User: A glutamate near the end of the target's chain sits between two arginines of this antibody Fv. The target is an HMA domain-containing protein from Actinomycetota: MEMTLETTLKITGMHCQSCAQRLSQRLERRDGVIKADVDVAGTAKVRYDENRVNAEQLGQVVCTAGFELV

The starting binder is: VH: QVQLVQSGAEVKKPGSSVKVSCRASGGTSSNYIISWVRQAPGQGLEWMGGIFLLSGTAHYAQKFQGRVTITADASTSTAYMELSSLRSEDTAVYYCARRDLYDLDDSEYHPRGLAYWGQGTLVTVSS VL: AIRMTQSPSSVSASVGDRVTITCRASQSISSYLAWYQQKPGKAPKLLIYSASRLESGVPSRFSGSGSGTDFTLTISSLQPEDFATYYCQQTFRAPRTFGPGTKVDIK

Predicted complex (target, then binder):
């Protein structure tokens, strides 16, 4: 059964809009991610297809981008 | 190469505050996190918080939220940890440690542990 | 916060023994786990990062494995300088909590 889920990741280490935009782009390039709305203040709201990606893998994208999950 | 040098030992009374400094030198990166880790006598390691040196963004373990303030001066490559409302249970060696960050374009990001450690600062809280 | 446990809390071993230490996280941390060695009066020393990657200068008798919630540190042939306390640390999210430690003593 296909399901679109939404999660909000809490993030520290972002300090500018270009950092937030690059993280949004990296999240949206991940197979299964539909939309990533990243706020420089420390959140990423991610809508995704649970059959193609999971929240742990989304967390890995944040870490590989050089930020820290909270 | 990378060296972290901390301020000297301190003896404090309950209810007071302590501020420990950690000066980083060497290395080729300016993009790193300074973490603060303490160890009470005979006990394990306890992560307190950290700071991204470039952005100045600090984050804390919940246990210390409200009592600890971590700051940095990027121009001197120095991080500071201030712990307020000291109690005897705060007697510990306080370490700073450094983790370098990689560029956002690195396709093989492997998050490093705390590779570089200061010598430790003993803080003794006694009446 | 992600809770970390270690097993055993201590072990007595002889030079040449194979020693295995386990670390368990209360939730998945992917492969984001580090191992440290600490000797009395000294700062910890990083041995392994990202579960299985050996830090530069660390002898090859140290190895790490695991992902998700269960991780191991193995010393393939214990040397006299390896008697120390070993800590794991999850490096997935703040707070970056440590395990309680495993003391490796001479038998």
């Amino acid at each position: 059964m296909e399901m679109t889920l939404e999660t909000t990741l809490k993030i520290t280490g972002m300090h500018c809009q270009s950092c937030a935009q690059r993280l949004s782009q990296r999240l949206e390039r991940r197979d299964g991610v539909i939309k990533a709305d990243v706020d420089v203040a420390g959140t990423a709201k991610v809508r995704y297809d649970e059959n193609r990606v999971n929240a742990e893998q989304l967390g890995q994208v944040v870490c590989t981008a050089g930020f820290e999950l909270v | 190469q990378v060296q972290l040098v901390q301020s000297g030992a301190e003896v404090k009374k309950p209810g007071s505050s302590v501020k420990v400094s950690c000066r980083a030198s060497g290395g080729t990166s300016s993009n790193y996190i300074i973490s603060w880790v303490r160890q009470a006598p005979g006990q394990g390691l306890e992560w307190m918080g950290g700071i991204f040196l470039l952005s100045g963004t600090a984050h804390y373990a919940q246990k210390f939220q409200g009592r600890v303030t971590i700051t940095a001066d990027a121009s001197t490559s120095t991080a500071y940890m201030e712990l307020s409302s000291l109690r005897s249970e705060d007697t510990a060696v306080y370490y700073c440690a450094r983790r370098d960050l990689y560029d956002l374009d690195d396709s093989e990001y492997h998050p490093r542990g705390l590779a570089y450690w200061g010598q430790g600062t003993l803080v003794t809280v006694s009446s | 916060a992600i809770r970390m446990t270690q097993s055993p809390s201590s072990v007595s071993a002889s030079v040449g023994d194979r020693v295995t230490i386990t670390c368990r996280a209360s939730q998945s941390i992917s492969s984001y786990l580090a191992w440290y060695q600490q000797k009395p009066g000294k700062a910890p020393k990083l041995l392994i990062y990202s579960a299985s990657r050996l830090e530069s200068g660390v002898p090859s008798r140290f190895s790490g494995s695991g992902s998700g919630t269960d991780f191991t540190l193995t010393i393939s042939s214990l040397q006299p300088e390896d008697f120390a306390t070993y800590y794991c640390q999850q490096t997935f999210r703040a707070p970056r909590t440590f395990g309680p430690g495993t003391k490796v003593d001479i038998k």

How do they meet?

Expert: Every structure and binding outcome here is a computer prediction, not a measurement. With each chain numbered sequentially, that glutamate is the target's Glu68, salt-bridged to heavy Arg99 and light Arg96. The light chain also covers the target's helix from Glu56 to Cys63 and its last residues, Leu69 and Val70. Each variant is compared with the baseline, the best design so far.

User: Would the heavy R99D variant outcompete the starting design?

Expert: No, it is predicted to lose, so the baseline stays. Arg99 in CDR-H3 pairs with the target's Glu68, and aspartate would put one negative charge against another. Repulsion is a plausible cause, though the variant has no reliable pose to inspect.

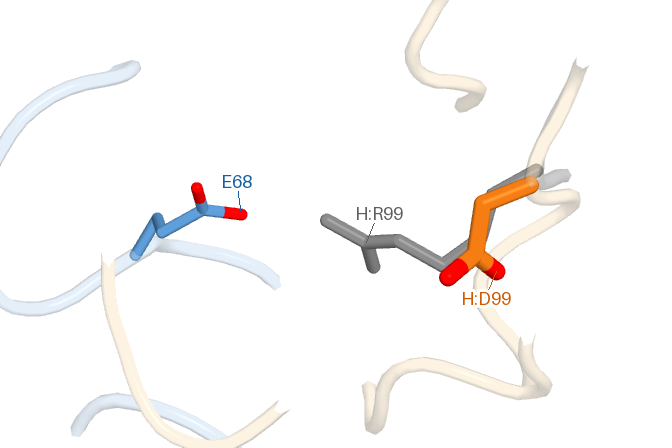
Heavy R99D overlaid on the earlier pose near target Glu68, with the old side chain gray, the new one orange and target residues blue. Dashes in these pictures mark polar contacts in a single prediction; only those that persist from model to model count as bonds in the text.

User: Do light S30R and R96S strengthen binding?

Expert: No, predicted binding gets far weaker, and both are dropped. Ser30 in CDR-L1 hydrogen-bonds to the target's Gln60, while Arg96 in CDR-L3 bridges to Glu68. The model cannot place this variant with confidence, and either mutation could be responsible.

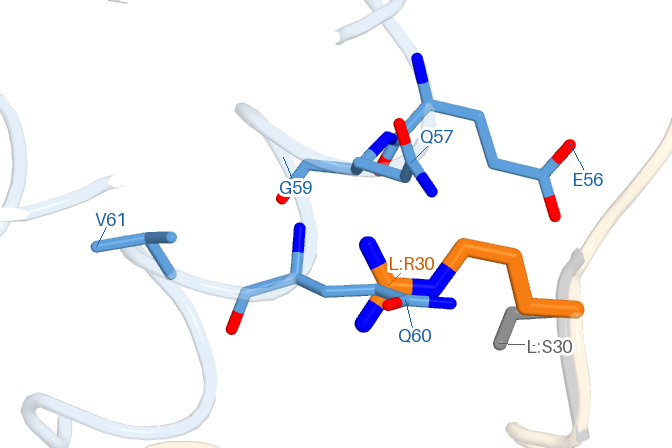
Light S30R overlaid on the earlier pose, beside target Glu56, Gln57 and Gln60.

User: Can the light R96H variant out-bind the baseline?

Expert: Yes, in the model it can, and it becomes the baseline. Histidine gives up the salt bridge but still rests against the target's Glu68. Heavy Ile33 now touches Glu68 too, and light Phe92 reaches the target's Glu56. With heavy Arg99 already supplying a positive charge, a compact neighbor may fit better than another arginine.

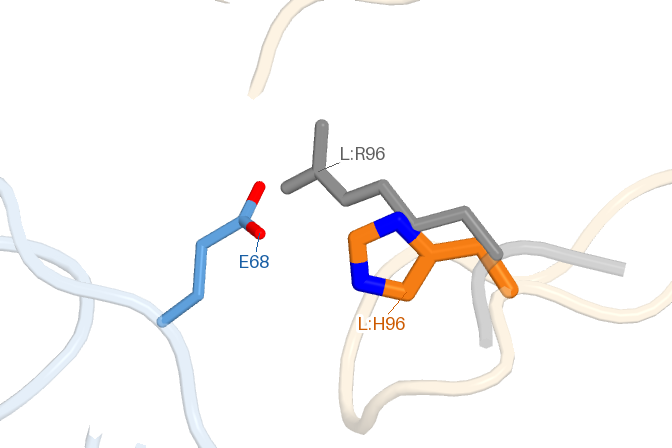
Light R96H beside target Glu68.

User: After heavy L104P and light S30Q, does the binder attach better?

Expert: No, it is expected to attach far less well, so neither is kept. Heavy Leu104 lies against the target's Ala65 and Gly66 and makes a backbone hydrogen bond to its Arg26. Light Ser30 touches Glu56 and bonds to Gln60. Proline might distort CDR-H3, or glutamine might crowd the helix, but no dependable pose emerges to settle it.

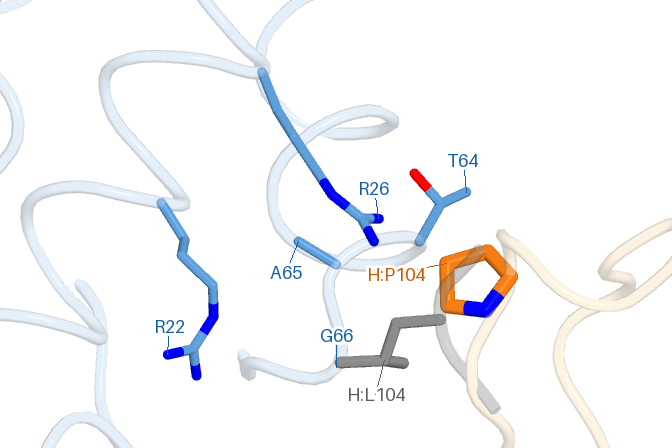
Heavy L104P near target Arg26, Ala65 and Gly66.

User: Would you expect heavy Y109H and R112K, with light P95I, to loosen the hold?

Expert: Yes, the predicted hold loosens greatly, and the baseline stands. Heavy Tyr109 packs against the target's Thr64, whereas histidine makes a backbone-to-backbone hydrogen bond there. The other two positions have no lasting target contact before or after, but could shape their loops. Elsewhere, heavy Asp106 gains a salt bridge to the target's Arg29, and heavy His59 loses its bond to Glu68. No single cause stands out.

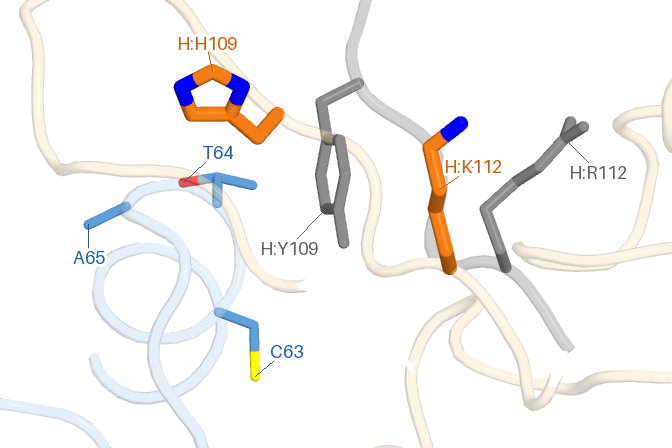
Heavy Y109H and R112K near target Cys63, Thr64 and Ala65.

User: Would a variant with heavy F52N, heavy L104K and light Y32Q outcompete the baseline?

Expert: No, it would plausibly lose, and it is set aside. Heavy Phe52 in CDR-H2 covers the target's Thr12, Gly13, Phe67 and Glu68, while asparagine only grazes the first two. Lys104 loses leucine's contacts. Light Gln32 keeps tyrosine's packing on Gln60 and Cys63 and adds a hydrogen bond to Gln60. The pose shifts, perhaps because so much nonpolar surface is gone.

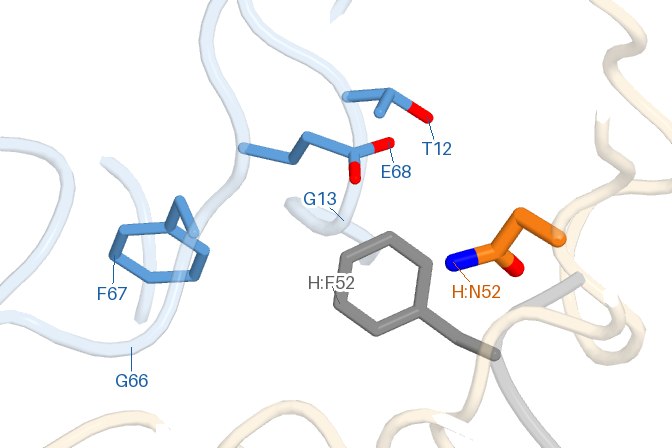
Heavy F52N near target Thr12, Gly13, Phe67 and Glu68.

User: Do light S28T and R93I strengthen binding?

Expert: Yes, they strengthen predicted binding, and both enter the baseline. Thr28 keeps serine's hydrogen bond to the target's Glu56 and adds packing against it. Ile93 in CDR-L3 lies on the target's Leu69 and Val70, as arginine does, but without the hydrogen bond to Val70's backbone. A branched hydrocarbon seems a natural match for those nonpolar residues.

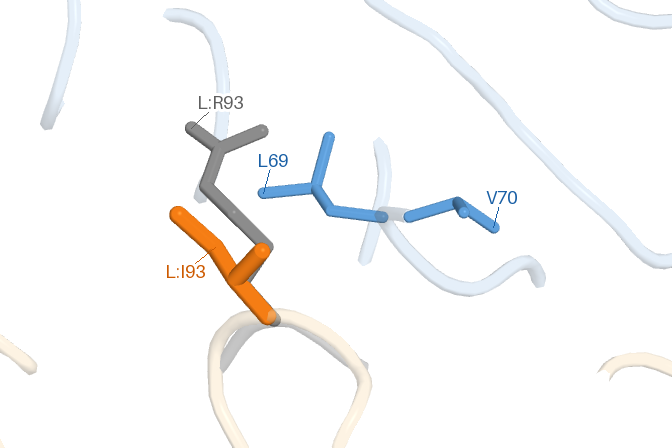
Light R93I beside target Leu69 and Val70.

User: Can the light I93R variant, with Thr28 retained, out-bind that baseline?

Expert: No, it is predicted to fall short, so Ile93 stays. Arginine recovers the hydrogen bond to the target's Val70 and still touches Leu69 and Val70. This isolates isoleucine's contribution and suggests that nonpolar fit is worth more here than the bond.

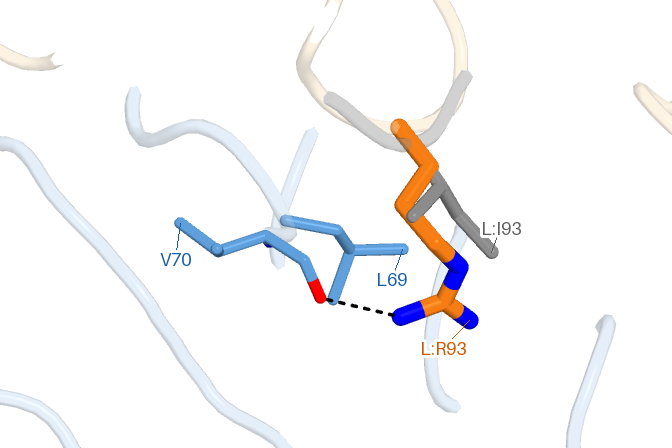
Light I93R beside target Leu69 and Val70.

User: Does the binder attach better after heavy I33T and light R53Y?

Expert: Yes, modelled attachment improves, and both carry forward. Heavy Ile33 in CDR-H1 presses on the target's Glu68, while the smaller threonine hardly reaches it. Light position 53 in CDR-L2 makes no stable contact either way. Light His96 gains packing on Glu68, and heavy Pro111 on Cys63. Threonine may ease crowding around the glutamate, but the credit cannot be divided.

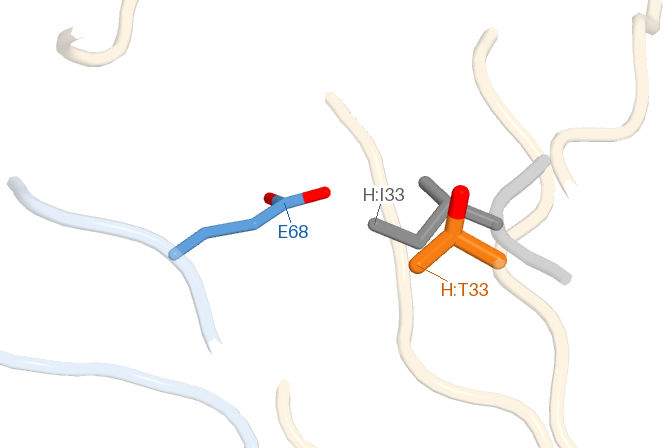
Heavy I33T beside target Glu68.

User: Would you expect heavy L114F, with light S30F and Y32L, to loosen the hold?

Expert: No, they tighten the predicted hold, and all three join the baseline. Light Phe30 trades serine's hydrogen bond to the target's Gln60 for packing across Glu56, Gln57 and Gln60. Light Leu32 keeps tyrosine's contact with Cys63 but leaves Gln60, possibly making room for the new ring. Heavy position 114 stays off the target, while heavy Thr33 now hydrogen-bonds to Glu68. The helix's polar side chains have carbon stretches on which a ring can lie, which may explain part of the gain.

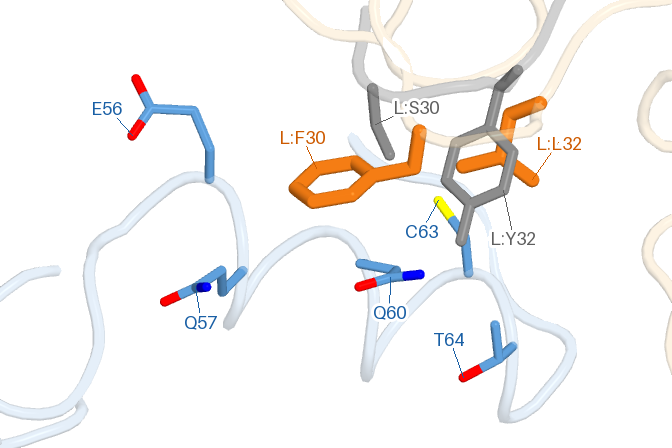
Light S30F and Y32L along target Glu56, Gln57, Gln60 and Cys63.

User: Would the heavy T33R and Y102S variant outcompete the baseline?

Expert: No, it is predicted to lose by a wide margin, and is discarded. Arg33 replaces threonine's hydrogen bond to the target's Glu68 with a salt bridge and also bonds to Thr12. Ser102 gives up tyrosine's packing on Gly66 and makes a backbone hydrogen bond to the target's Arg22. Crowding at Glu68 or the missing ring may outweigh these polar gains.

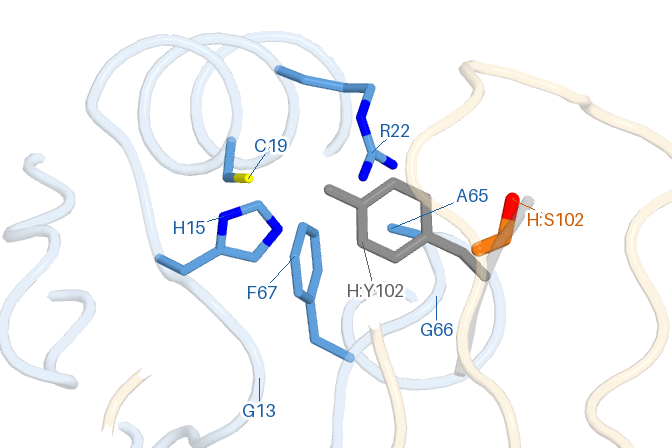
Heavy Y102S near target Arg22 and Gly66.

User: Does light F92Y strengthen binding?

Expert: No, predicted binding stays about the same, and Phe92 remains. Both rings lie against the target's Glu56, Gly59 and Leu69. Tyrosine adds a hydrogen bond to Glu56's backbone but loses contact with Cys63, apparently an even trade.

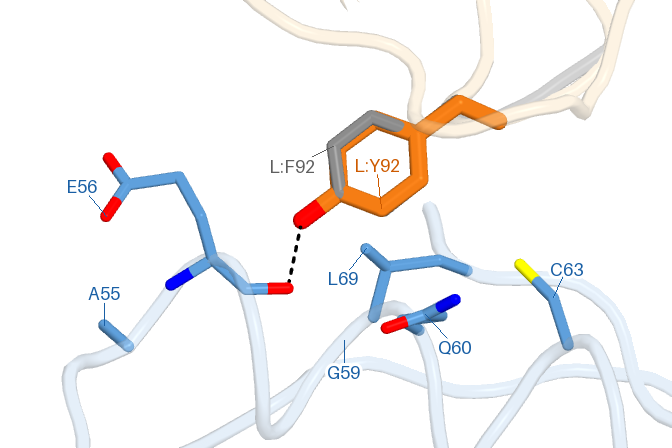
Light F92Y among target Glu56, Gly59, Cys63 and Leu69.

User: Can a variant with heavy F52H, light T91I and light F92K out-bind the baseline?

Expert: No, it falls far short in the prediction, so none is adopted. Heavy Phe52 spans the target's Gly13, Met14 and His15, but histidine keeps only Gly13. Light Ile91 loses threonine's faint touch on Cys63. Light Lys92 forms a salt bridge with Glu56 at the expense of all the ring's packing. Losing aromatic cover on both patches is a likely explanation.

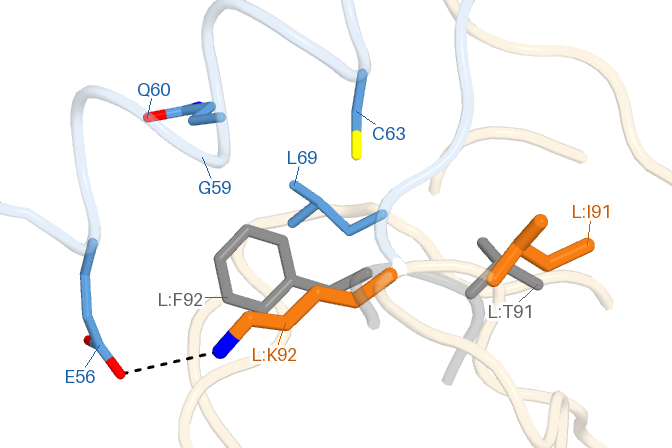
Light F92K and T91I near target Glu56, Gly59, Cys63 and Leu69.

User: After light F30S and H96R, does the binder attach better?

Expert: No, computed attachment is much poorer, and the baseline holds. Ser30 hydrogen-bonds to the target's Glu56 and Gln60 but loses the ring's spread across the helix. His96 only brushes Glu68 and Leu69 at this stage, whereas arginine restores the salt bridge and bonds to Leu69's backbone. Heavy Thr33 loses its packing on Glu68. Again, extra polar bonds do not seem to make up for altered packing.

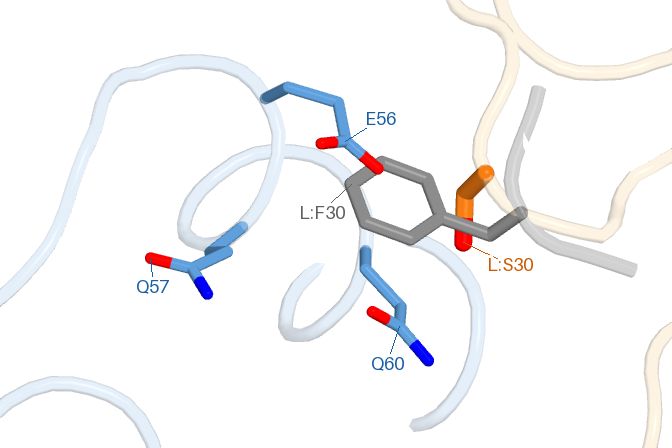
Light F30S beside target Glu56, Gln57 and Gln60.

User: Would you expect heavy L54M and light F30Y to loosen the hold?

Expert: Yes, the modelled hold loosens sharply, and both are left out. Heavy Met54 touches the target's His15 just as leucine does. Light Tyr30 keeps Glu56 and Gln60 but loses Gln57, and light Thr28 and Phe92 stop packing on Glu56. The hydroxyl may disturb the fit, but these modest changes do not fully explain so large a drop.

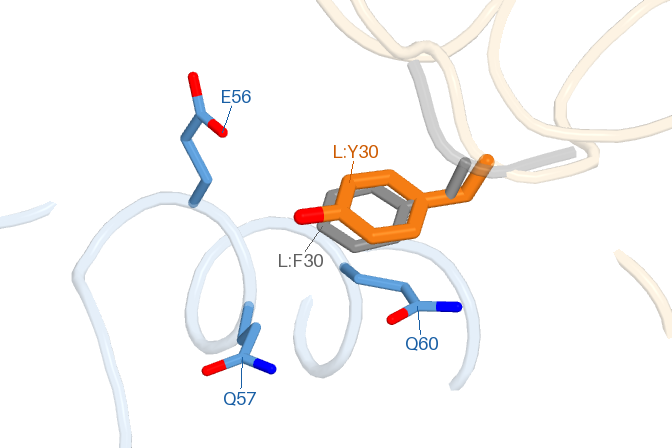
Light F30Y beside target Glu56, Gln57 and Gln60.

User: Would the heavy L101Y and P111E variant outcompete the baseline?

Expert: No, it is predicted to lose heavily, leaving the baseline unchanged. Leu101 packs against the target's Glu68. Tyrosine extends over Gly66 and Phe67 too and hydrogen-bonds to Glu68, while heavy Thr33 loses its contacts there. Glu111, like proline, only skims Cys63. The larger ring may displace Thr33, or CDR-H3 may need proline's stiffness.

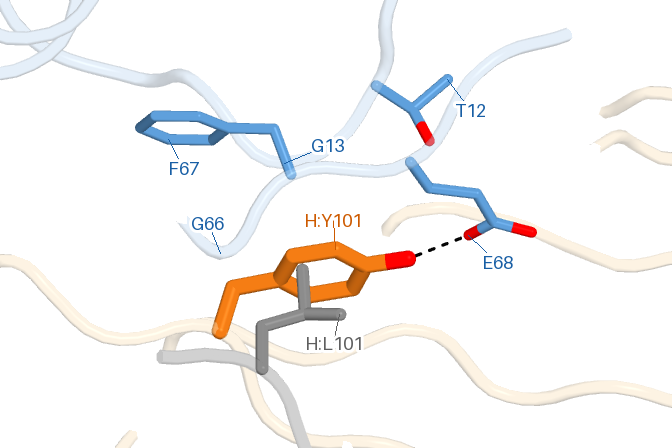
Heavy L101Y near target Gly66, Phe67 and Glu68.

User: Which design is best overall, and what does this target want?

Expert: The best carries heavy I33T and L114F with light S28T, S30F, Y32L, R53Y, R93I and R96H. It has a confidently modelled interface and is predicted to bind far better than the start: VH: QVQLVQSGAEVKKPGSSVKVSCRASGGTSSNYTISWVRQAPGQGLEWMGGIFLLSGTAHYAQKFQGRVTITADASTSTAYMELSSLRSEDTAVYYCARRDLYDLDDSEYHPRGFAYWGQGTLVTVSS VL: AIRMTQSPSSVSASVGDRVTITCRASQTIFSLLAWYQQKPGKAPKLLIYSASYLESGVPSRFSGSGSGTDFTLTISSLQPEDFATYYCQQTFIAPHTFGPGTKVDIK

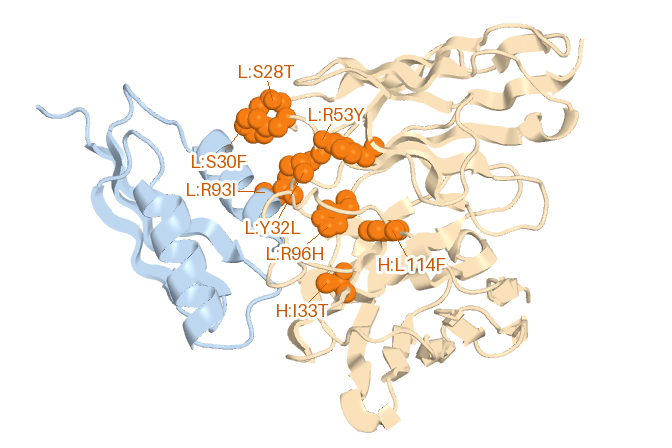
The final complex, with the target pale blue, the binder pale orange and side chains that differ from the start as orange spheres.

At the target's Glu68, the predictions favor one positive partner, heavy Arg99, surrounded by modest side chains: heavy Thr33, heavy Leu101 and light His96. Along the helix from Glu56 to Cys63, they favor light Thr28, Phe30 and Leu32, plus a ring at light 92, either phenylalanine or tyrosine. The target's Leu69 and Val70 suit nonpolar light Ile93, with light Ala94 pairing to Leu69's backbone. Heavy Phe52 and Leu54 cover the loop from Gly13 to His15, and heavy Tyr102 and Tyr109 cover Gly66 and Thr64.

The predictions argue against an acid at heavy 99 and arginine at light 93 or 96. Less certainly, because those mutations come in groups, they also disfavor bulky additions around Glu68 and giving up nonpolar packing to gain a hydrogen bond or salt bridge.